# Editing a minibinder against phosphopantetheine adenylyltransferase

The target is bacterial phosphopantetheine adenylyltransferase.

Target sequence: MIALYPGSFDPFTIGHEDIISRAAKTFDGLVVGISEDNAKDNFLNYEQRLNLAQVLFSSFSNIQISCFRGLTVDFAKELGAEIIVRGIRNVTDYESESQMAQLNKQLAPSVETIFLNSPDKYRSISSTLVRQIHLLDGDISSFVSPITKDFLLKLK

Starting binder: DKLYEKVYKAYLKIKKGLVKEYLKLVKENEGSEALEEIQEIYEGKFGAVDNAFNAFESAYFAYKAAQ

Predicted structure:
């Protein structure tokens, strides 16, 4: 059974890495789907996000990294993925993710959405704040892995 | 020129202060449920500062275009 974990990943955080590693251990295969739909406002372009993901997850034999545009469910069907995995940190995430999951189920009845709860220690992590902190030369060590931190520093 | 640069430097100084405050609170509240609220508050603060600067930029460049 192949699962899809879609997101912007701008950049990858340790919260994302936690969900990815758990999904890779749960399913036979995992596709980490990098969305291209917001390129104008992206901190990292899709190539940078793809390259980072390939380094981050190179030790997993069952993870594939891919970029996509358009509807997540269309991409899931294209991959033969029956499961979309999403992470939830809090009630607000659950409310918005549940609404999206209902819409996705209507659009593609063959695709199910499964939620993984983020551990308490990762619930405060925000890619938005990581971007602000990094652009202002702040220390992002608490929010990203050393690989991601080194990758971002090299781009400066 | 001088006005824009002065406002931009103030904008950056305010944001650097927010980064310092946020990182301190994250360290002080490590493992706490309060971190989620702290994160939301500071996303809002960065947004408000960015919005204020964007409004200044819009007015400034509109003024310069009319010169």
């Amino acid at each position: 059974m192949i699962a899809l974990y879609p997101g912007s990943f701008d950049p990858f955080t340790i919260g994302h890495e936690d969900i990815i590693s758990r999904a890779a251990k749960t399913f036979d295969g995992l596709v980490v789907g990098i969305s291209e739909d917001n390129a104008k406002d992206n901190f990292l372009n899709y190539e940078q996000r793809l390259n980072l993901a390939q380094v981050l997850f190179s030790s997993f034999s069952n993870i594939q990294i891919s970029c996509f545009r358009g509807l997540t469910v269309d991409f899931a069907k294209e991959l033969g993925a029956e499961i979309i995995v999403r992470g939830i940190r809090n009630v607000t995430d659950y409310e918005s993710e549940s609404q999206m999951a209902q819409l996705n189920k209507q659009l593609a009845p063959s695709v199910e959405t499964i939620f993984l709860n983020s551990p308490d220690k990762y619930r405060s992590i925000s890619s938005t704040l990581v971007r602000q902190i990094h652009l202002l030369d702040g220390d992002i060590s608490s929010f990203v892995s050393p690989i991601t931190k080194d990758f971002l520093l090299k781009l400066k | 020129d001088k006005l824009y640069e002065k406002v931009y430097k103030a904008y950056l100084k305010i944001k650097k202060g927010l980064v310092k405050e946020y990182l301190k609170l994250v360290k002080e509240n490590e493992g706490s449920e309060a971190l989620e609220e702290i994160q939301e508050i500071y996303e809002g603060k960065f947004g408000a500062v960015d919005n204020a600067f964007n409004a200044f930029e819009s007015a400034y460049f509109a003024y310069k275009a009319a010169q």

All structures and binding changes here are computer predictions, not laboratory measurements.

## Helix 1 and the outer positions of helix 2

Q: Round 1 makes K16F in helix 1 of the starting binder, the first template. What happens?

A: Predicted affinity is lower. Binder K16 lies against target L136, which might seem a good partner for phenylalanine, but the model cannot place the variant reliably. A flexible, charged side chain may suit this site better.

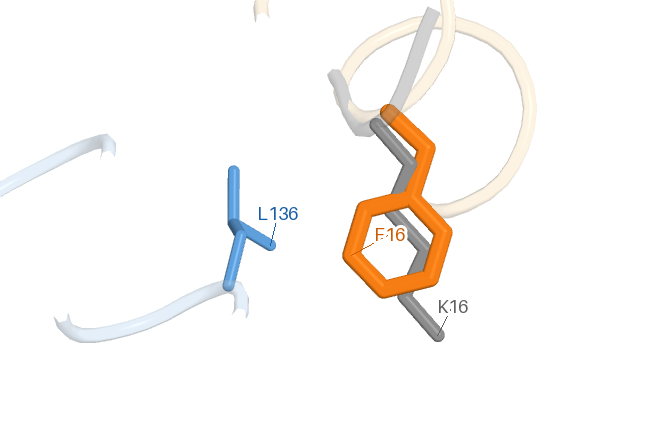
K16F is overlaid on the earlier pose near target L136, with the old side chain gray, the new one orange and the target blue. These views use one predicted model apiece and draw its polar contacts as dashes; only those that persist from model to model count as bonds in the text.

Q: How do K16V and Y22R fare in round 2?

A: The predicted effect is negative. Binder Y22 rests on target L129, I133 and F143, a hydrophobic patch that probably suits a ring better than charged arginine. The variant's placement is uncertain, and either edit could be responsible.

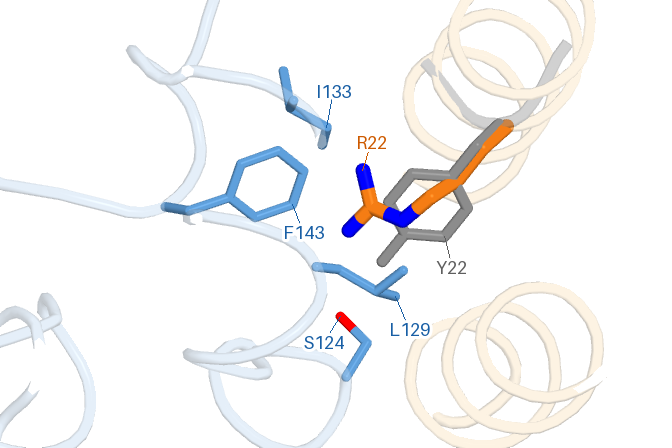
Y22R is overlaid on the earlier pose beside target S124, L129, I133 and F143.

Q: Round 3 brings E40K and Y63W to helix 2. What follows?

A: By the model, this design is more likely to bind, and it becomes the template. Binder E40 only grazes target N90, neither new residue keeps a steady contact, and binder L35 eases away from target S124. These contacts do not explain the gain.

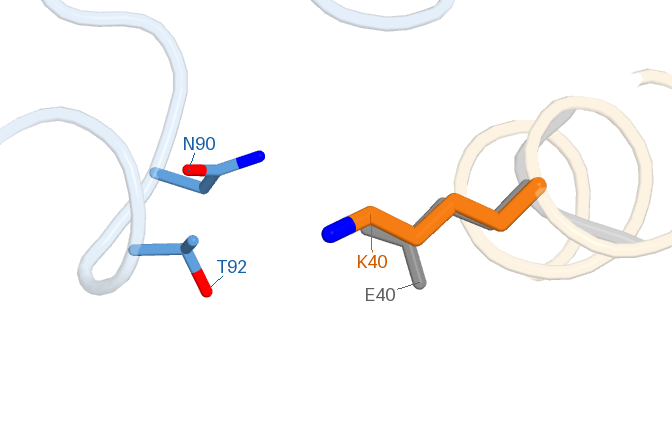
E40K appears with target N90 and T92.

Q: What does round 4 show for K16F with L23H?

A: Predicted affinity is much lower. Binder L23 nestles against target I133 and F143, where the more polar histidine may fit poorly. The variant has no dependable pose, and K16F, already unfavorable alone, may share the blame.

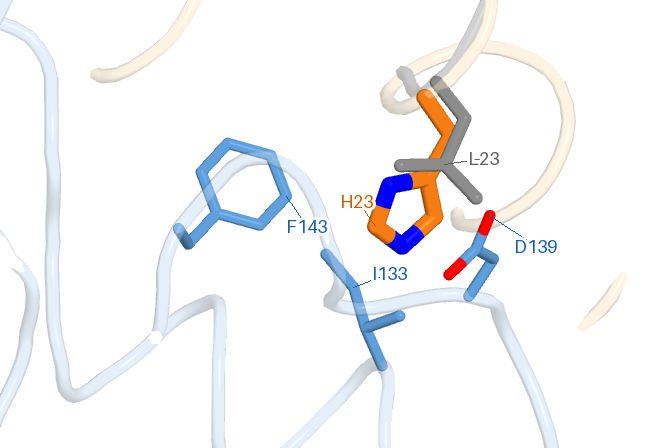
L23H is overlaid on the earlier pose beside target I133, D139 and F143.

## Along helix 2

Q: Round 5 lengthens an acidic side chain with D50E. Does it matter?

A: The predicted effect is strongly negative. Binder D50 hydrogen-bonds to target Q132, whereas the glutamate variant cannot be placed with confidence. Since the charge is unchanged, aspartate's shorter reach is probably important.

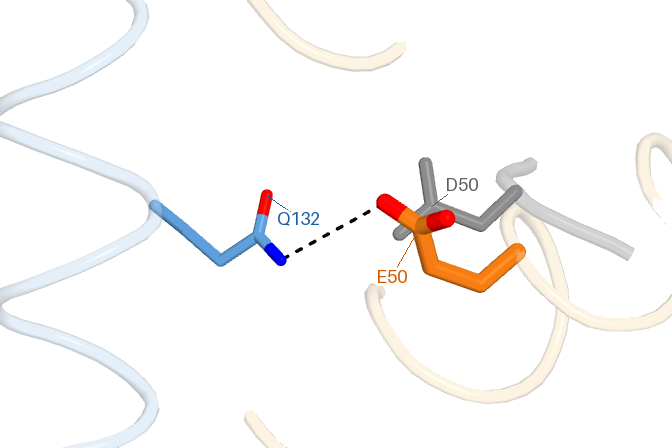
D50E is shown beside target Q132.

Q: What comes of removing a hydroxyl with Y42F in round 6?

A: Predicted affinity is about the same, and the template keeps Y42. Either ring merely brushes target L129, suggesting that the hydroxyl adds little.

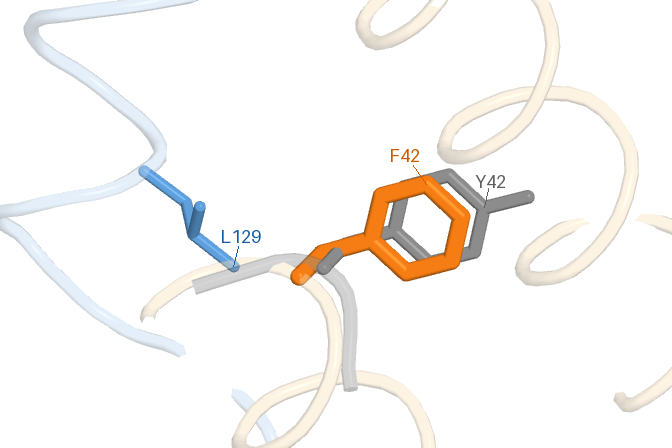
Y42F appears next to target L129.

Q: Round 7 combines A48V and F61N. What is the result?

A: Predicted affinity is higher, and both edits join the template. Neither position has a steady target contact before or after. An indirect effect on the binder's helices is possible, but the contacts offer no explanation.

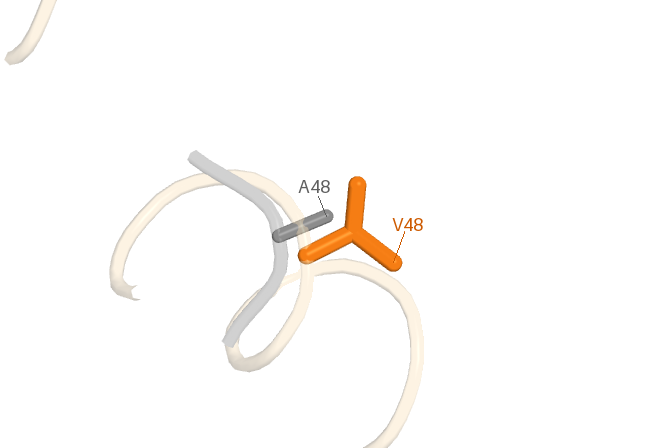
A48V is shown with no target residue close enough to draw.

## Around target N90, S126 and L129

Q: How does the design respond to Y22W and E36L in round 8?

A: The model finds it much less likely to bind. The pose shifts: binder W22 meets target S126, T128 and L129, giving up tyrosine's contacts with I133 and F143. Binder L36 settles against target N90, T92 and D93, whereas E36 skims R89, N90, R123 and S124.

Binder V19 and V26 also lose target I133 and F143, respectively. New contacts, including a hydrogen bond from binder Q39 to target R89, apparently cannot make up for leaving the hydrophobic patch.

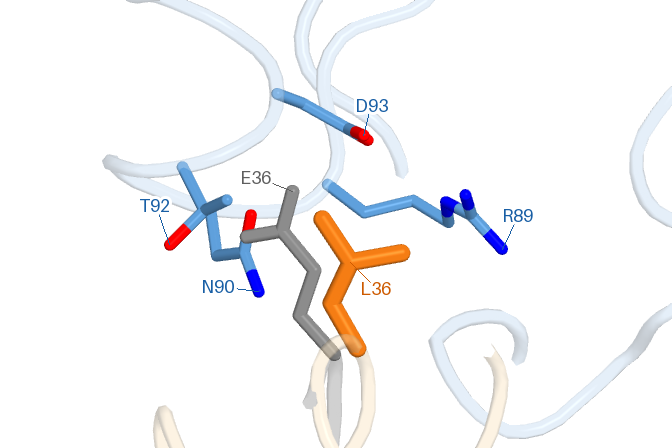
E36L is shown with the old binder overlaid on the new pose, near target R89, N90, T92 and D93.

Q: Round 9 swaps an acid for an amide with E43Q. What is the effect?

A: Predicted affinity is far lower. Binder E43 hydrogen-bonds to target S126 and leans on L129, while the variant has no reliable placement. Glutamine is nearly the same size, so the charged carboxylate seems to be what counts.

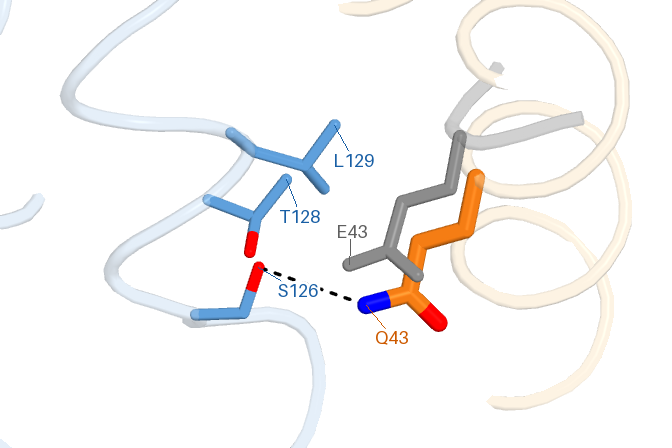
E43Q appears with target S126, T128 and L129.

## Helix 1 opposite target Q132 and L136

Q: What happens when round 10 replaces neighboring lysines with K15L and K16Y?

A: The predicted effect is sharply negative. Both binder lysines touch target L136, and K15 also hydrogen-bonds to target Q132, which leucine's side chain cannot do. Losing that bond or the charges may matter, though the new pose is too uncertain to tell.

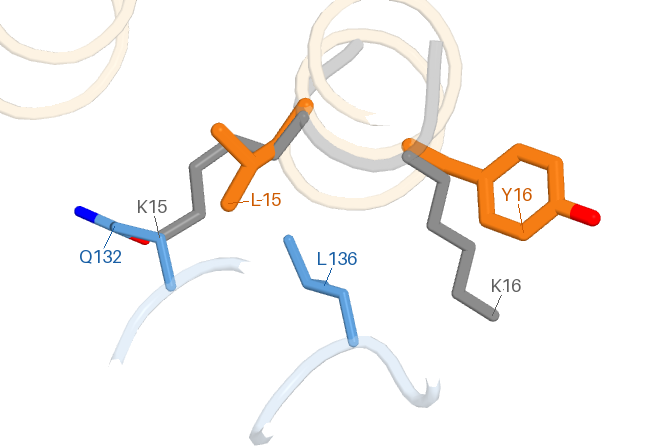
K15L and K16Y are overlaid on the earlier pose beside target Q132 and L136.

Q: Round 11 pairs K15W with E36R. How does it compare with the template?

A: Binding is much less likely, by the model, and no trustworthy pose emerges. Bulky tryptophan may fail to reproduce lysine's bond to target Q132. E36R also puts a positive charge near target R89 and R123, so repulsion could contribute.

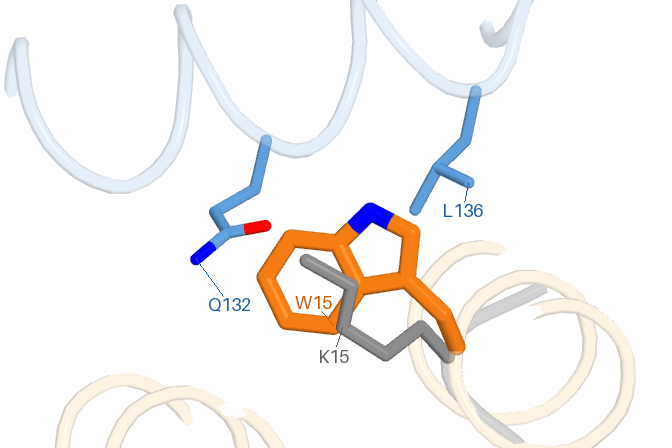
K15W is overlaid on the earlier pose near target Q132 and L136.

Q: What about K15R with L23M in round 12?

A: Predicted affinity is much lower, with the binder's position unresolved. Arginine keeps the charge near target Q132, and methionine remains hydrophobic for target I133 and F143. Exact shape therefore seems to matter at one or both sites.

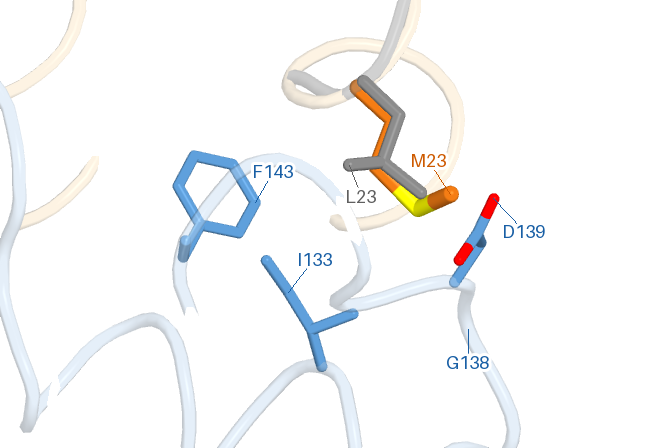
L23M is overlaid on the earlier pose beside target I133, G138, D139 and F143.

## Helix 2 opposite target S124 to Q132

Q: Round 13 trims a side chain with Q39A. What changes?

A: The predicted effect is positive, and A39 enters the template. Binder Q39 presses against target S124, S126 and L129, while alanine only grazes S124 and L129. The smaller residue may relieve crowding or steady the helix.

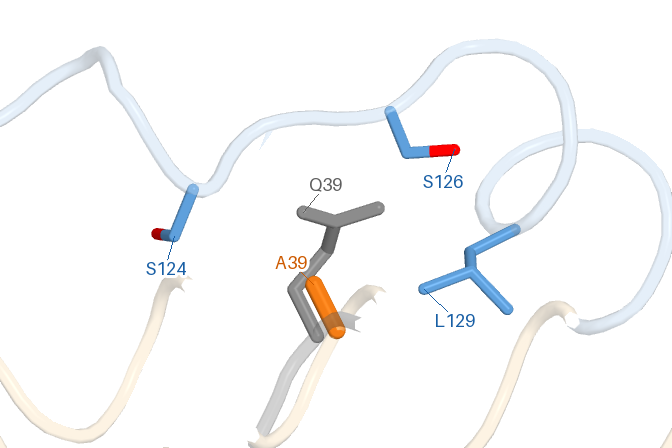
Q39A is shown with target S124, S126 and L129.

Q: How do F46S and D50Y perform in round 14?

A: Predicted affinity is far lower, and the model settles on no clear pose. Binder F46 covers target L129 and Q132, and D50 bonds to that same glutamine. Serine removes a hydrophobic ring and tyrosine replaces a short acid, so either could disrupt this area.

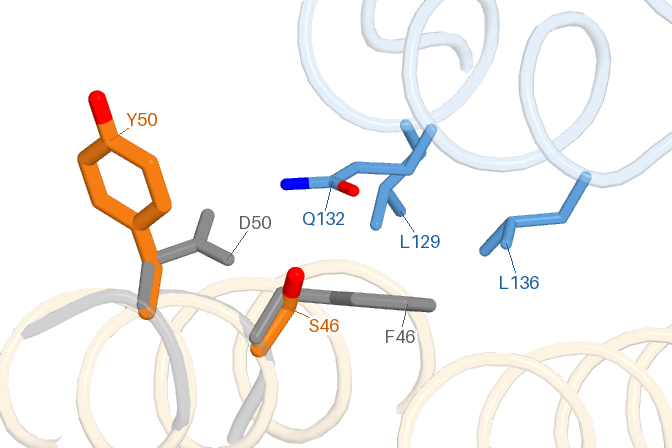
F46S and D50Y are overlaid on the earlier pose near target L129, Q132 and L136.

## The margins of the interface

Q: Round 15 introduces Y11W and A34E. What does the model say?

A: The predicted effect is neutral, so neither edit is kept. Neither position makes steady contact with the target before or after, which fits the lack of change.

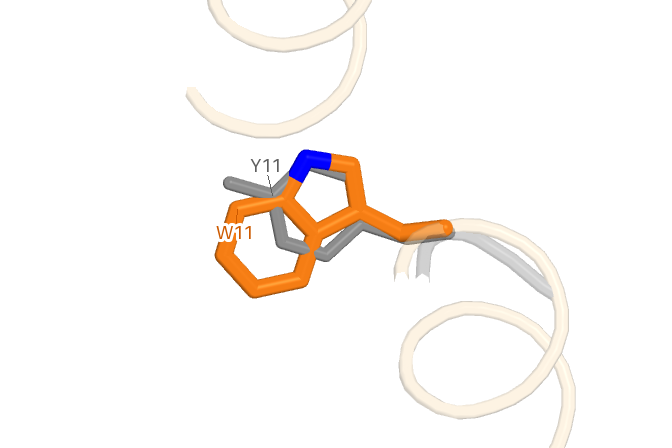
Y11W is shown with no target residue near enough to draw.

Q: What follows from L12F and L35A in round 16?

A: The design is far less likely to bind, by the model. Binder F12 contacts target L136 more fully than leucine does, and position 35 still just brushes target S124. Binder A39 gains contact with that serine, but V26 loses target F143. That loss may contribute, though neither edit is tested alone.

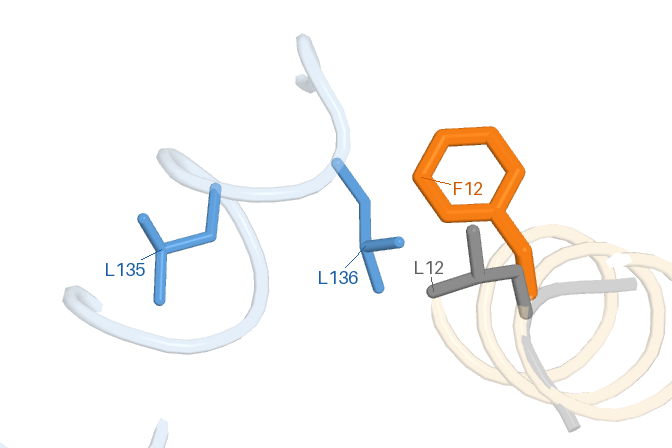
L12F appears beside target L135 and L136.

## The polar contacts and the hydrophobic patch

Q: Round 17 replaces two acids through E36Y and D50N. What is the outcome?

A: The predicted effect is strongly negative. In the current template, binder E36 hydrogen-bonds to target N90 and lies against R123 and S124; tyrosine keeps only N90, bond included. Binder N50 has just a glancing contact with target Q132 in place of a hydrogen bond. These losses may outweigh the closer fit of binder Y42 to target L129.

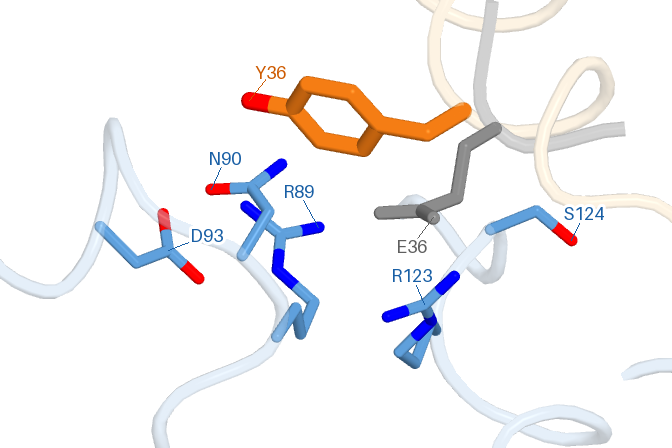
E36Y is shown among target R89, N90, D93, R123 and S124.

Q: What do L23E and A39V do in round 18?

A: Predicted affinity is much lower. Binder E23 hydrogen-bonds to the backbone of target D139 but gives up I133 and F143, and binder V26 also loses target F143. Binder V39 sits against target S124 and L129, and binder L35 regains target S124. The added contacts apparently cannot replace those on the hydrophobic patch, and valine may itself crowd its site.

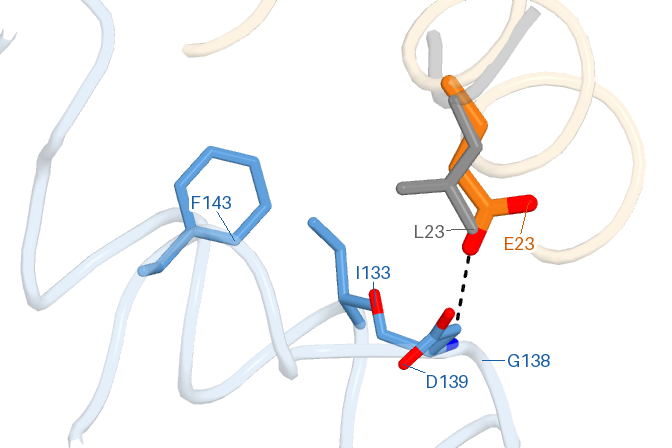
L23E appears with target I133, G138, D139 and F143.

## The whole interface

The best design is the round 13 template, carrying Q39A, E40K, A48V, F61N and Y63W. Its predicted affinity is much higher than the starting binder's, and its interface is modelled with confidence.

Final binder: DKLYEKVYKAYLKIKKGLVKEYLKLVKENEGSEALEEIAKIYEGKFGVVDNAFNAFESAYNAWKAAQ

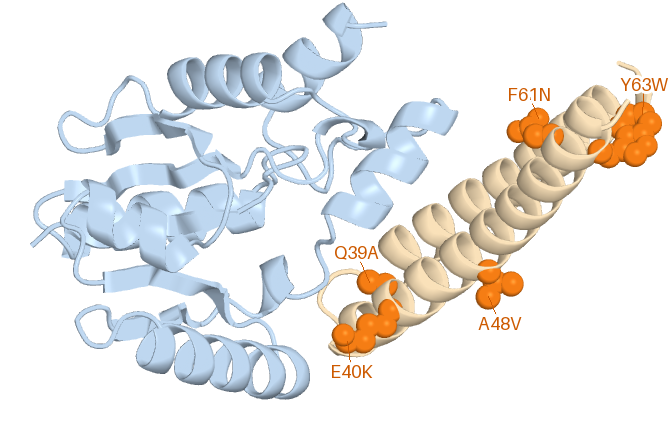
The final complex shows the target in pale blue and the binder in pale orange, with side chains changed from the start as orange spheres.

The predictions favor a hydrophobic stripe on binder helix 1, formed by V19, Y22, L23 and V26, over target L129, I133, L136 and F143. Beside it, they favor lysines at binder positions 15 and 16, both touching target L136, with K15 bonding to target Q132.

On helix 2, the favored design has aromatic F46 against target L129 and Q132, and a small alanine at position 39. Its acids E36, E43 and D50 hydrogen-bond to target N90, S126 and Q132, respectively. Positions away from the interface appear more tolerant, although their gains come from paired edits and remain unexplained.

The predictions argue against neutralizing binder E43, lengthening D50 or putting phenylalanine at position 16. Paired edits also suggest, less conclusively, avoiding replacements for K15, Y22, E36 and F46, polar residues at position 23, and new contacts gained at the expense of target I133 and F143.